# Side-chain swaps in a minibinder against a clostridial cupin

The target is a cupin domain-containing protein from Clostridia, and the sequence used may represent only one domain of it.

Target sequence: MELKTRFSTDTAHKAHQDTILASDVLPAGMKAPFDHAWGYLDAPGEMEYHKHNKEEVYFFFQGDGFVRIDGEEIPVTVGDVVRIPPDAMHTVVNRKHQKLLWAALWWPVTE

The site combines a largely hydrophobic set of strand residues, including Val57, Phe59, Phe61, Ala103, Leu105 and Trp107, with the surrounding loops. These supply the stretch from Val25 to Phe34, Val78, and the basic residues Lys4 and Arg6. The binder is a 75-residue miniprotein that meets this surface with two helices.

Starting binder sequence: GRKFKSAAALRRAREAAAKRRDQYRTALVQLRELRALDEAEGSELAKLKVRFYTVVIQISEARLAADEHFLRVNQ

A model of the two together, with the target as the first chain:
Amino acid sequence: MELKTRFSTDTAHKAHQDTILASDVLPAGMKAPFDHAWGYLDAPGEMEYHKHNKEEVYFFFQGDGFVRIDGEEIPVTVGDVVRIPPDAMHTVVNRKHQKLLWAALWWPVTE
Amino acid sequence: GRKFKSAAALRRAREAAAKRRDQYRTALVQLRELRALDEAEGSELAKLKVRFYTVVIQISEARLAADEHFLRVNQ
């Protein structure tokens, strides 16, 4: 079983009402109680604005842009980590003709 | 702390915590291996992945500890 993966547009798929490209971050076969995905924008645009009752973090790997959370825009760049509170409306915004790449990790809120 | 209305509710909560505990233990082994591979590679992208895996590992360790504590105190 392959132990290491990387983001590639060749294997990515459209997600969030076709507003971004996404693919798995972690190798296949991991059995962890959290979900994960790469998110990618290569032109001006934004991910579908959405919410869920989950804990979530974004980690930025390439480019610069913004995370919008409940209407507030937070500038982001490589190496930034942003926490998305449960049930907060959120998205990622790219305002340049550039590659913007982030990893998302999300999991159920603690009961 | 949680309040449990019945023995059955407590049993279900313990089963869920035990399942998550086992999942976190397994995931942490693989996450640490992935981090070690990127530490050895040493490229700029690999350094970012090391930071990413460190965050994921820290979150996973904290959640594992919470499930272990729950199981210990609700035997």

None of these binders has been made or assayed, and all structures and binding outcomes are computed. Each trial applies one or more swaps to the running best, initially the starting design, and is compared with it.

## Trial 1: Y24L

Tyr24, on the binder's first helix, rests against the target's Pro33 and is swapped for leucine. The variant is expected to be a much weaker binder and is not kept. It cannot be placed reliably on the target. Aromatic rings stack well against proline, so the loss of that flat face is a plausible cause.

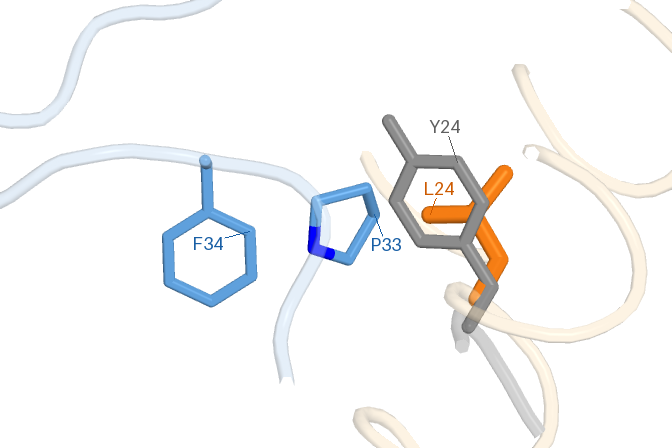
Y24L near target Pro33 and Phe34, with the old side chain in gray, the new one in orange and target residues in blue. Each close-up shows one of several predicted models, with close polar atoms joined by dashes; only those that persist from model to model count as bonds in the text.

## Trial 2: Q23W/A27F

Two first-helix residues become aromatic: Gln23, which touches target Pro33, and Ala27, which touches Ala32. A far weaker binder is expected, and the pair is dropped. No dependable binding geometry emerges. Two large rings may crowd the target loop, although neither swap can be blamed individually.

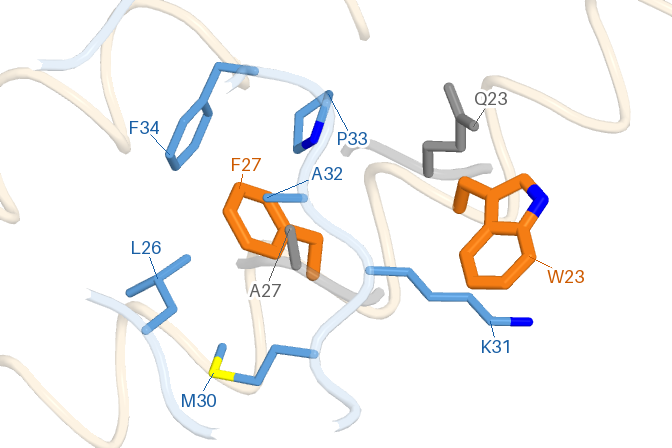
Q23W/A27F beside target Leu26 and the loop from Met30 to Phe34.

## Trial 3: D38W/F52L

Asp38 on the first helix forms a salt bridge with target Lys4, while Phe52 on the second contacts Val25, Phe59, Phe61 and Ala103. With tryptophan and leucine in their places, the design is expected to bind much more weakly and is set aside. Its position on the target is uncertain. The swaps remove a charge pair and shrink a central hydrophobic anchor, and either could account for the result.

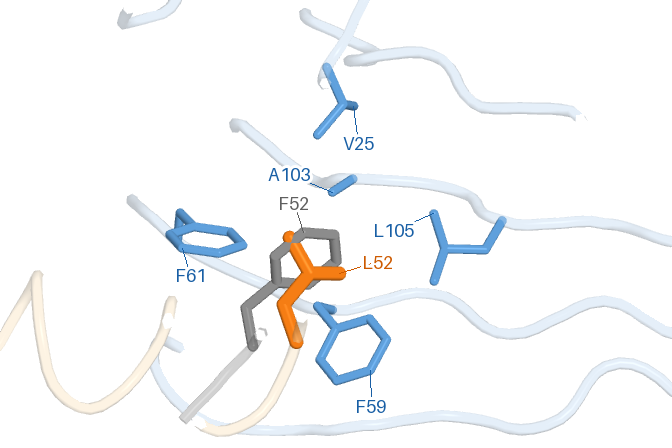
F52L among target Val25, Phe59, Phe61, Ala103 and Leu105.

## Trial 4: L34Q/L48I

The binder's Leu34 (first helix) lies against target Pro27, and Leu48 (second helix) against Phe61 and Val78. Swapping them for glutamine and isoleucine gives what is expected to be a much weaker binder, so both leucines stay. The complex is too uncertain to assign contacts. One hydrophobic contact turns polar and another changes shape, and this trial cannot separate the effects.

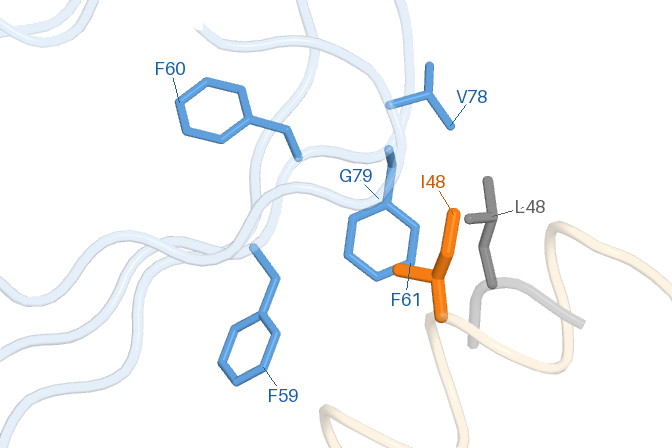
L48I near target Phe59, Phe60, Phe61, Val78 and Gly79.

## Trial 5: L48I

Here isoleucine replaces Leu48, the neighbor of target Phe61 and Val78, with no other change. Again the expectation is a far weaker binder, and the swap is discarded. No reliable pose is found. L48I is therefore sufficient for a large predicted loss, leaving the effect of L34Q unknown. Isoleucine matches leucine in size but branches closer to the backbone, which suggests that shape matters here.

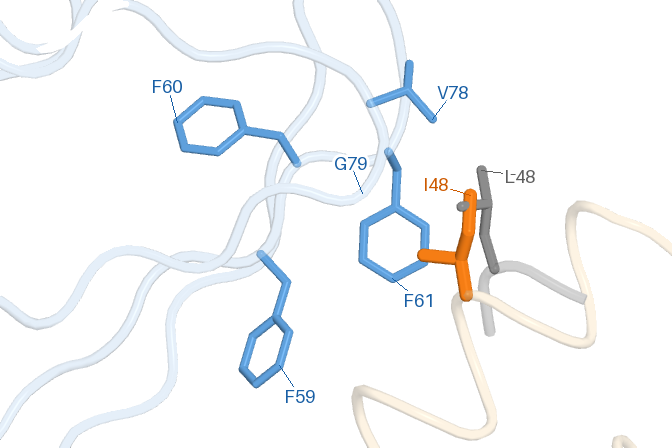
L48I alone, with target Phe59 to Phe61, Val78 and Gly79.

## Trial 6: R51L

Arg51 on the second helix lies along target Phe59 and Gly79 and hydrogen-bonds to the Gly79 backbone. The leucine variant is expected to be a weaker binder and is not retained. Its placement is unresolved. Leucine could imitate the nonpolar stem of arginine, but it lacks the reach and the hydrogen-bonding tip, which may explain the decline.

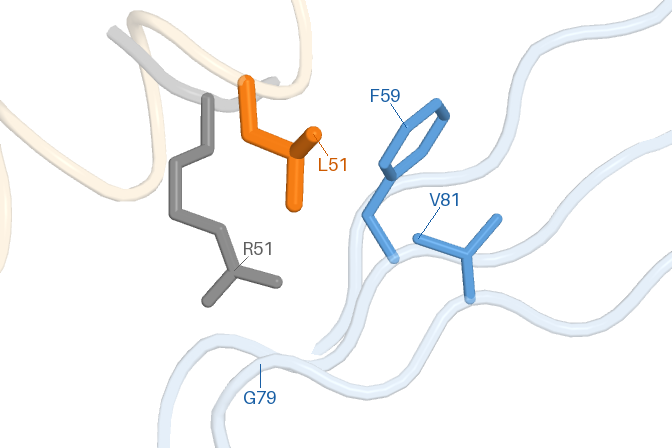
R51L beside target Phe59, Gly79 and Val81.

## Trial 7: D38E

The binder's Asp38, the salt-bridge partner of target Lys4, is lengthened by one methylene group to glutamate. This design is expected to be a stronger binder and becomes the running best. Glu38 keeps the bridge, and binder Ile59 gains a contact with target Val57. The extra reach may let the charges pair while the second helix settles more closely onto the strands.

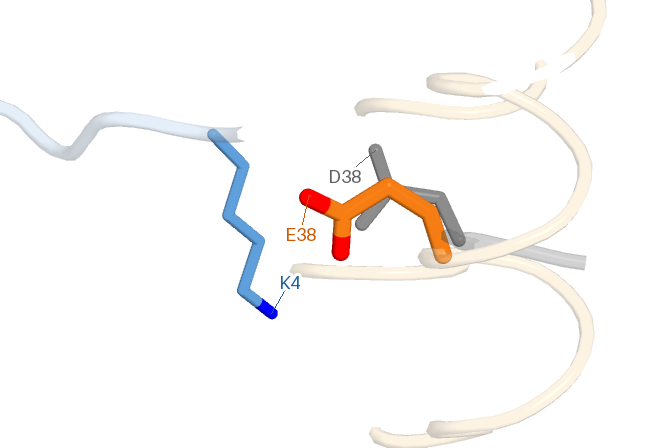
D38E and target Lys4.

## Trial 8: Y24F/R63V

In the running best, which now carries D38E, Tyr24 contacts target Pro33 and second-helix Arg63 lies against Trp107. They become phenylalanine and valine. The result is expected to be a much weaker binder and is not carried forward.

Phe24 still meets Pro33, but Val63 only grazes Trp107. Binder Leu31 picks up target Leu26, while binder Arg2 loses its contact with Glu111. Valine is probably too short to cover the tryptophan ring, though the missing tyrosine hydroxyl may also contribute.

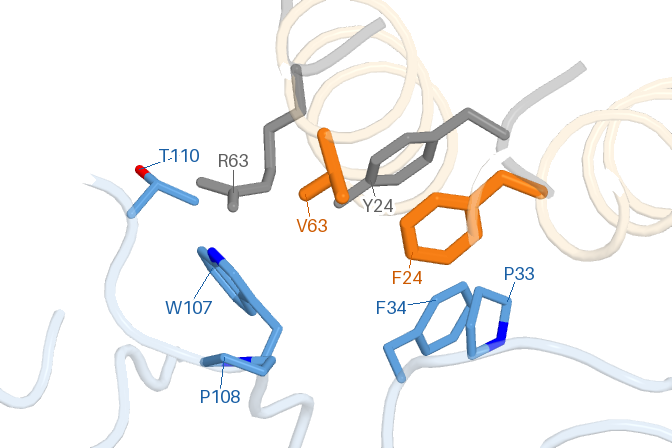
Y24F/R63V with target Pro33, Phe34, Trp107, Pro108 and Thr110.

## Trial 9: A27L

The binder's Ala27, which sits against target Ala32, is enlarged to leucine. Binding is expected to be about as strong as before, and the running best stands. Leu27 reaches both Ala32 and Phe34, and binder Tyr24 also gains Phe34, but the salt bridge from binder Arg2 to target Glu111 disappears. The gains and the loss may roughly cancel.

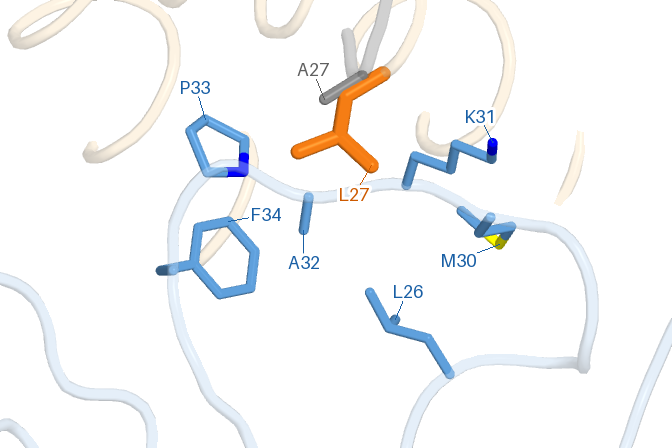
A27L facing target Leu26 and Met30 to Phe34.

## Trial 10: L48F

In the running best, Leu48 contacts target Phe59, Phe61 and Val78. Phenylalanine at this position is expected to make a far weaker binder and is rejected. The modelling yields no trustworthy complex. Although the surroundings are aromatic, a rigid ring may not fit the space that leucine occupies.

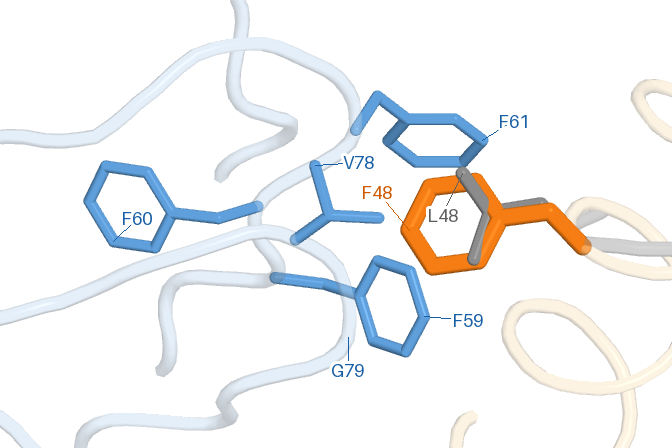
L48F laid onto the earlier design's pose, with target Phe59 to Phe61, Val78 and Gly79.

## Trial 11: L48A

The same leucine, set among target Phe59, Phe61 and Val78, is trimmed to alanine. This variant is expected to be a much weaker binder, so Leu48 remains. No well-defined pose is obtained, and alanine probably leaves a gap. With smaller, larger and differently branched replacements all disfavored, the site appears to select for leucine's particular shape.

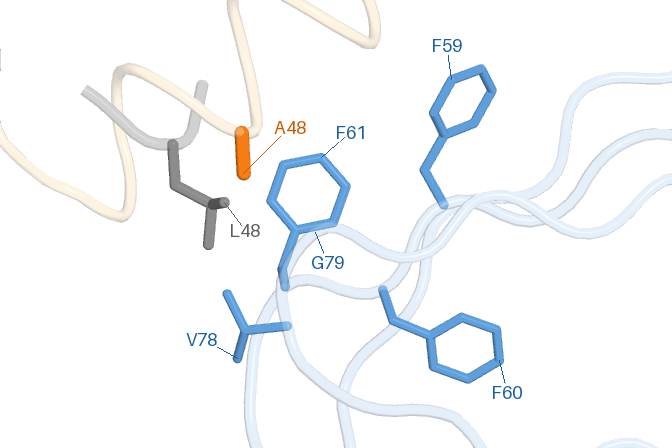
L48A opposite target Phe59 to Phe61, Val78 and Gly79.

## Trial 12: Y24R/K49R

Arginine replaces both Tyr24, which lies on target Pro33, and second-helix Lys49, which now touches Phe61. A much weaker binder is expected, and neither swap is kept. The binding arrangement is indeterminate. Losing the ring at position 24 would be consistent with Y24L, but a bulkier cation near the target's Arg6 could also be unfavorable.

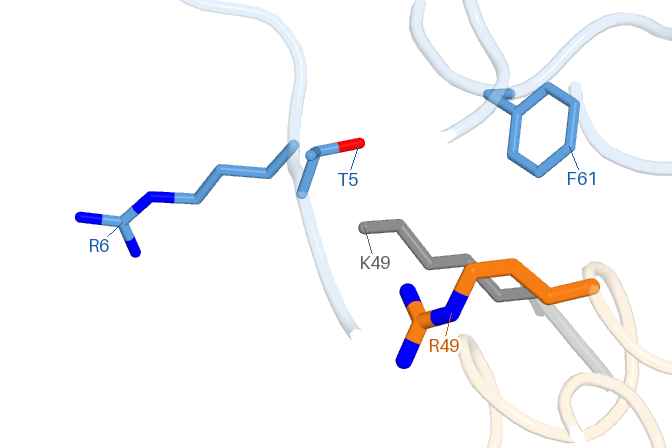
K49R near target Thr5, Arg6 and Phe61.

## Trial 13: R20H/A27M

On the first helix, Arg20 makes only glancing contact with target Pro33, and Ala27 meets Ala32. Changing them to histidine and methionine is expected to give a far weaker binder, and the running best is unchanged. There is no credible pose to inspect. Since leucine is tolerated at position 27, added bulk alone is a poor explanation, and the cause could lie with either swap.

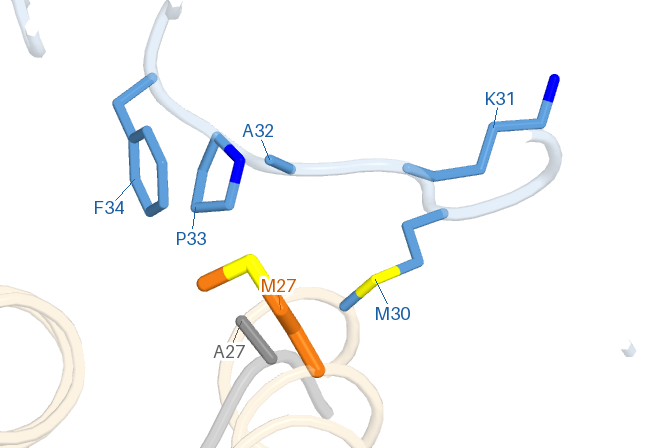
A27M alongside the target loop from Met30 to Phe34.

## Trial 14: A27R

Binder Ala27, next to target Ala32, is swapped for arginine. The design is expected to be a much weaker binder and is abandoned. Its docking is unreliable. A position that accepts alanine or leucine may be unable to accommodate a long, charged side chain, particularly with the target's Lys31 nearby.

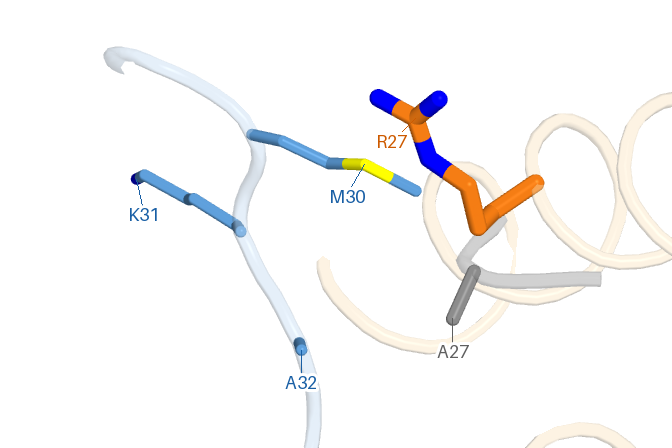
A27R with target Met30, Lys31 and Ala32.

## Trial 15: Q23D/K49T

Gln23, in contact with target Pro33, becomes aspartate, and Lys49, in contact with Phe61, becomes threonine. This combination is expected to be a much stronger binder and takes over as the running best, with D38E retained.

Asp23 maintains the Pro33 contact, Thr49 just brushes Arg6 and Phe61, and binder Tyr24 gains a hydrogen bond to target Trp107. Both swaps make the binder less positive, which may suit a surface bearing Lys4, Arg6 and Lys31. Neither is tried alone, so the credit belongs to the pair.

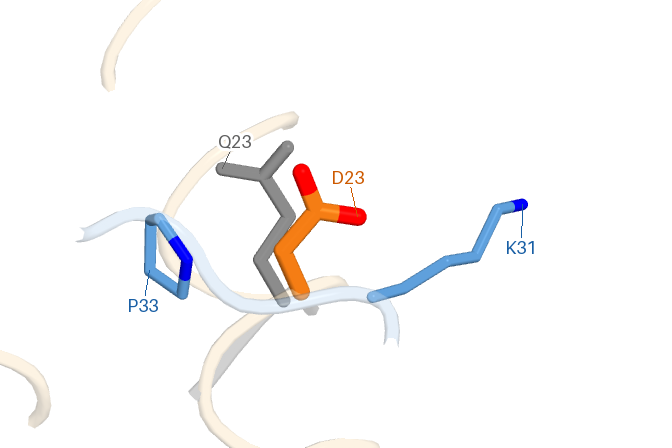
Q23D near target Lys31 and Pro33.

## Trial 16: L31Q

Leu31 on the first helix nestles against target Leu26 and Met30 and is swapped for glutamine. The expected outcome is a far weaker binder, so leucine stays.

Gln31 retains Met30 but loses Leu26. The Tyr24 hydrogen bond to target Trp107 also goes, as do the contacts of binder Asp23 with Pro33 and Leu48 with Phe59. New contacts form from binder Tyr24 to Ala32, Leu45 to Phe61 and Leu48 to Gly79. A polar amide in this nonpolar patch seems to shift the fit of both helices.

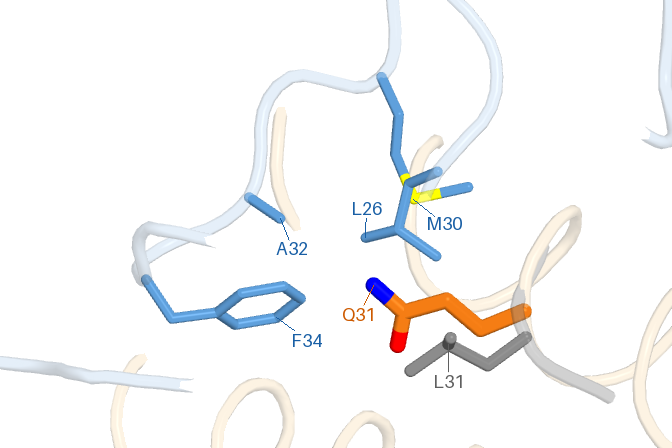
L31Q among target Leu26, Met30, Ala32 and Phe34.

## Trial 17: Q30N/V56I

First-helix Gln30, which touches target Met30, is shortened to asparagine, and second-helix Val56, which touches Phe34 and Leu105, grows to isoleucine. Together they are expected to produce a much weaker binder and are not adopted.

Both new residues keep their partners. Binder Leu31 gains target Phe34 and Arg63 gains a hydrogen bond to Thr110, while the bond from Tyr24 to Trp107 is lost. That loss may contribute, but the contacts do not clearly explain so large a decline.

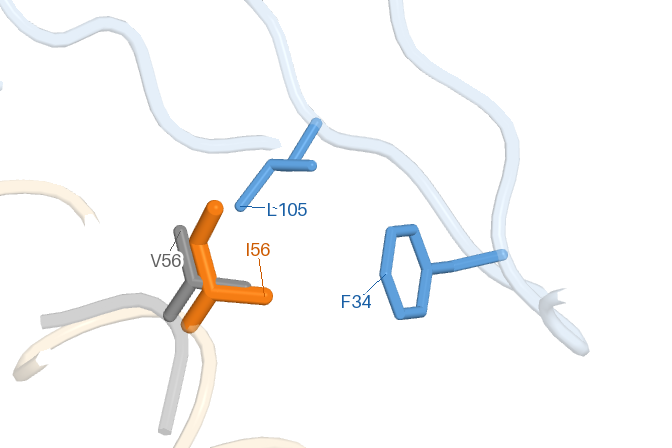
V56I beside target Phe34 and Leu105.

## The design with Q23D/D38E/K49T

The best design overall comes from trial 15. It is expected to be a much stronger binder than the starting design, and its interface is modelled with confidence.

Final binder sequence: GRKFKSAAALRRAREAAAKRRDDYRTALVQLRELRALEEAEGSELAKLTVRFYTVVIQISEARLAADEHFLRVNQ

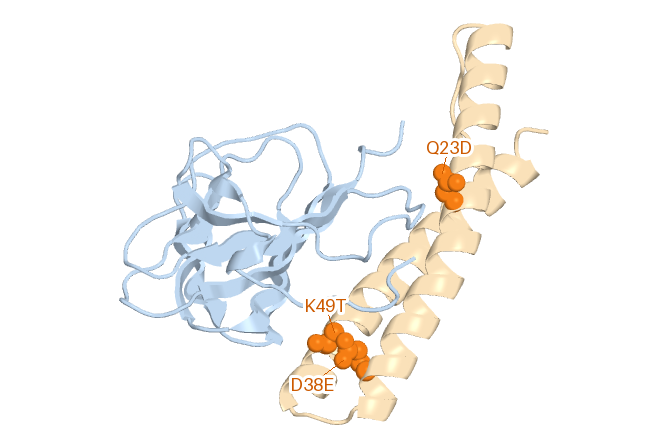
The whole final complex, with the target in pale blue, the binder in pale orange and the side chains that differ from the start as orange spheres.

## What the predictions favor

Over the target's strands, the predictions favor closely fitted hydrophobic side chains on the second helix. Leucine at binder position 48, against Phe59, Phe61 and Val78, has the clearest support. Phe52 has the broadest contacts, while Val56 and Ile59 extend the patch toward Trp107, although none of these three is changed alone. Arginine is preferred to leucine at 51, and Arg63 covers Trp107 and hydrogen-bonds to the Pro108 backbone.

Along the target's loop from Leu26 to Phe34, the favored first-helix residues are leucine at 31, alanine or leucine at 27, and tyrosine at 24, which both contacts Pro33 and hydrogen-bonds to Trp107. The target's basic residues suit acidic partners: in the final model, Glu38 pairs with Arg6, and Glu41 with Lys4 and Arg6. Asp23 and Thr49 are favored in combination.

The predictions argue against reshaping Leu48, removing the ring at 24, and placing glutamine at 31 or arginine at 27. Even conservative swaps can carry large predicted costs on this surface, and added contacts do not by themselves imply a stronger predicted binder.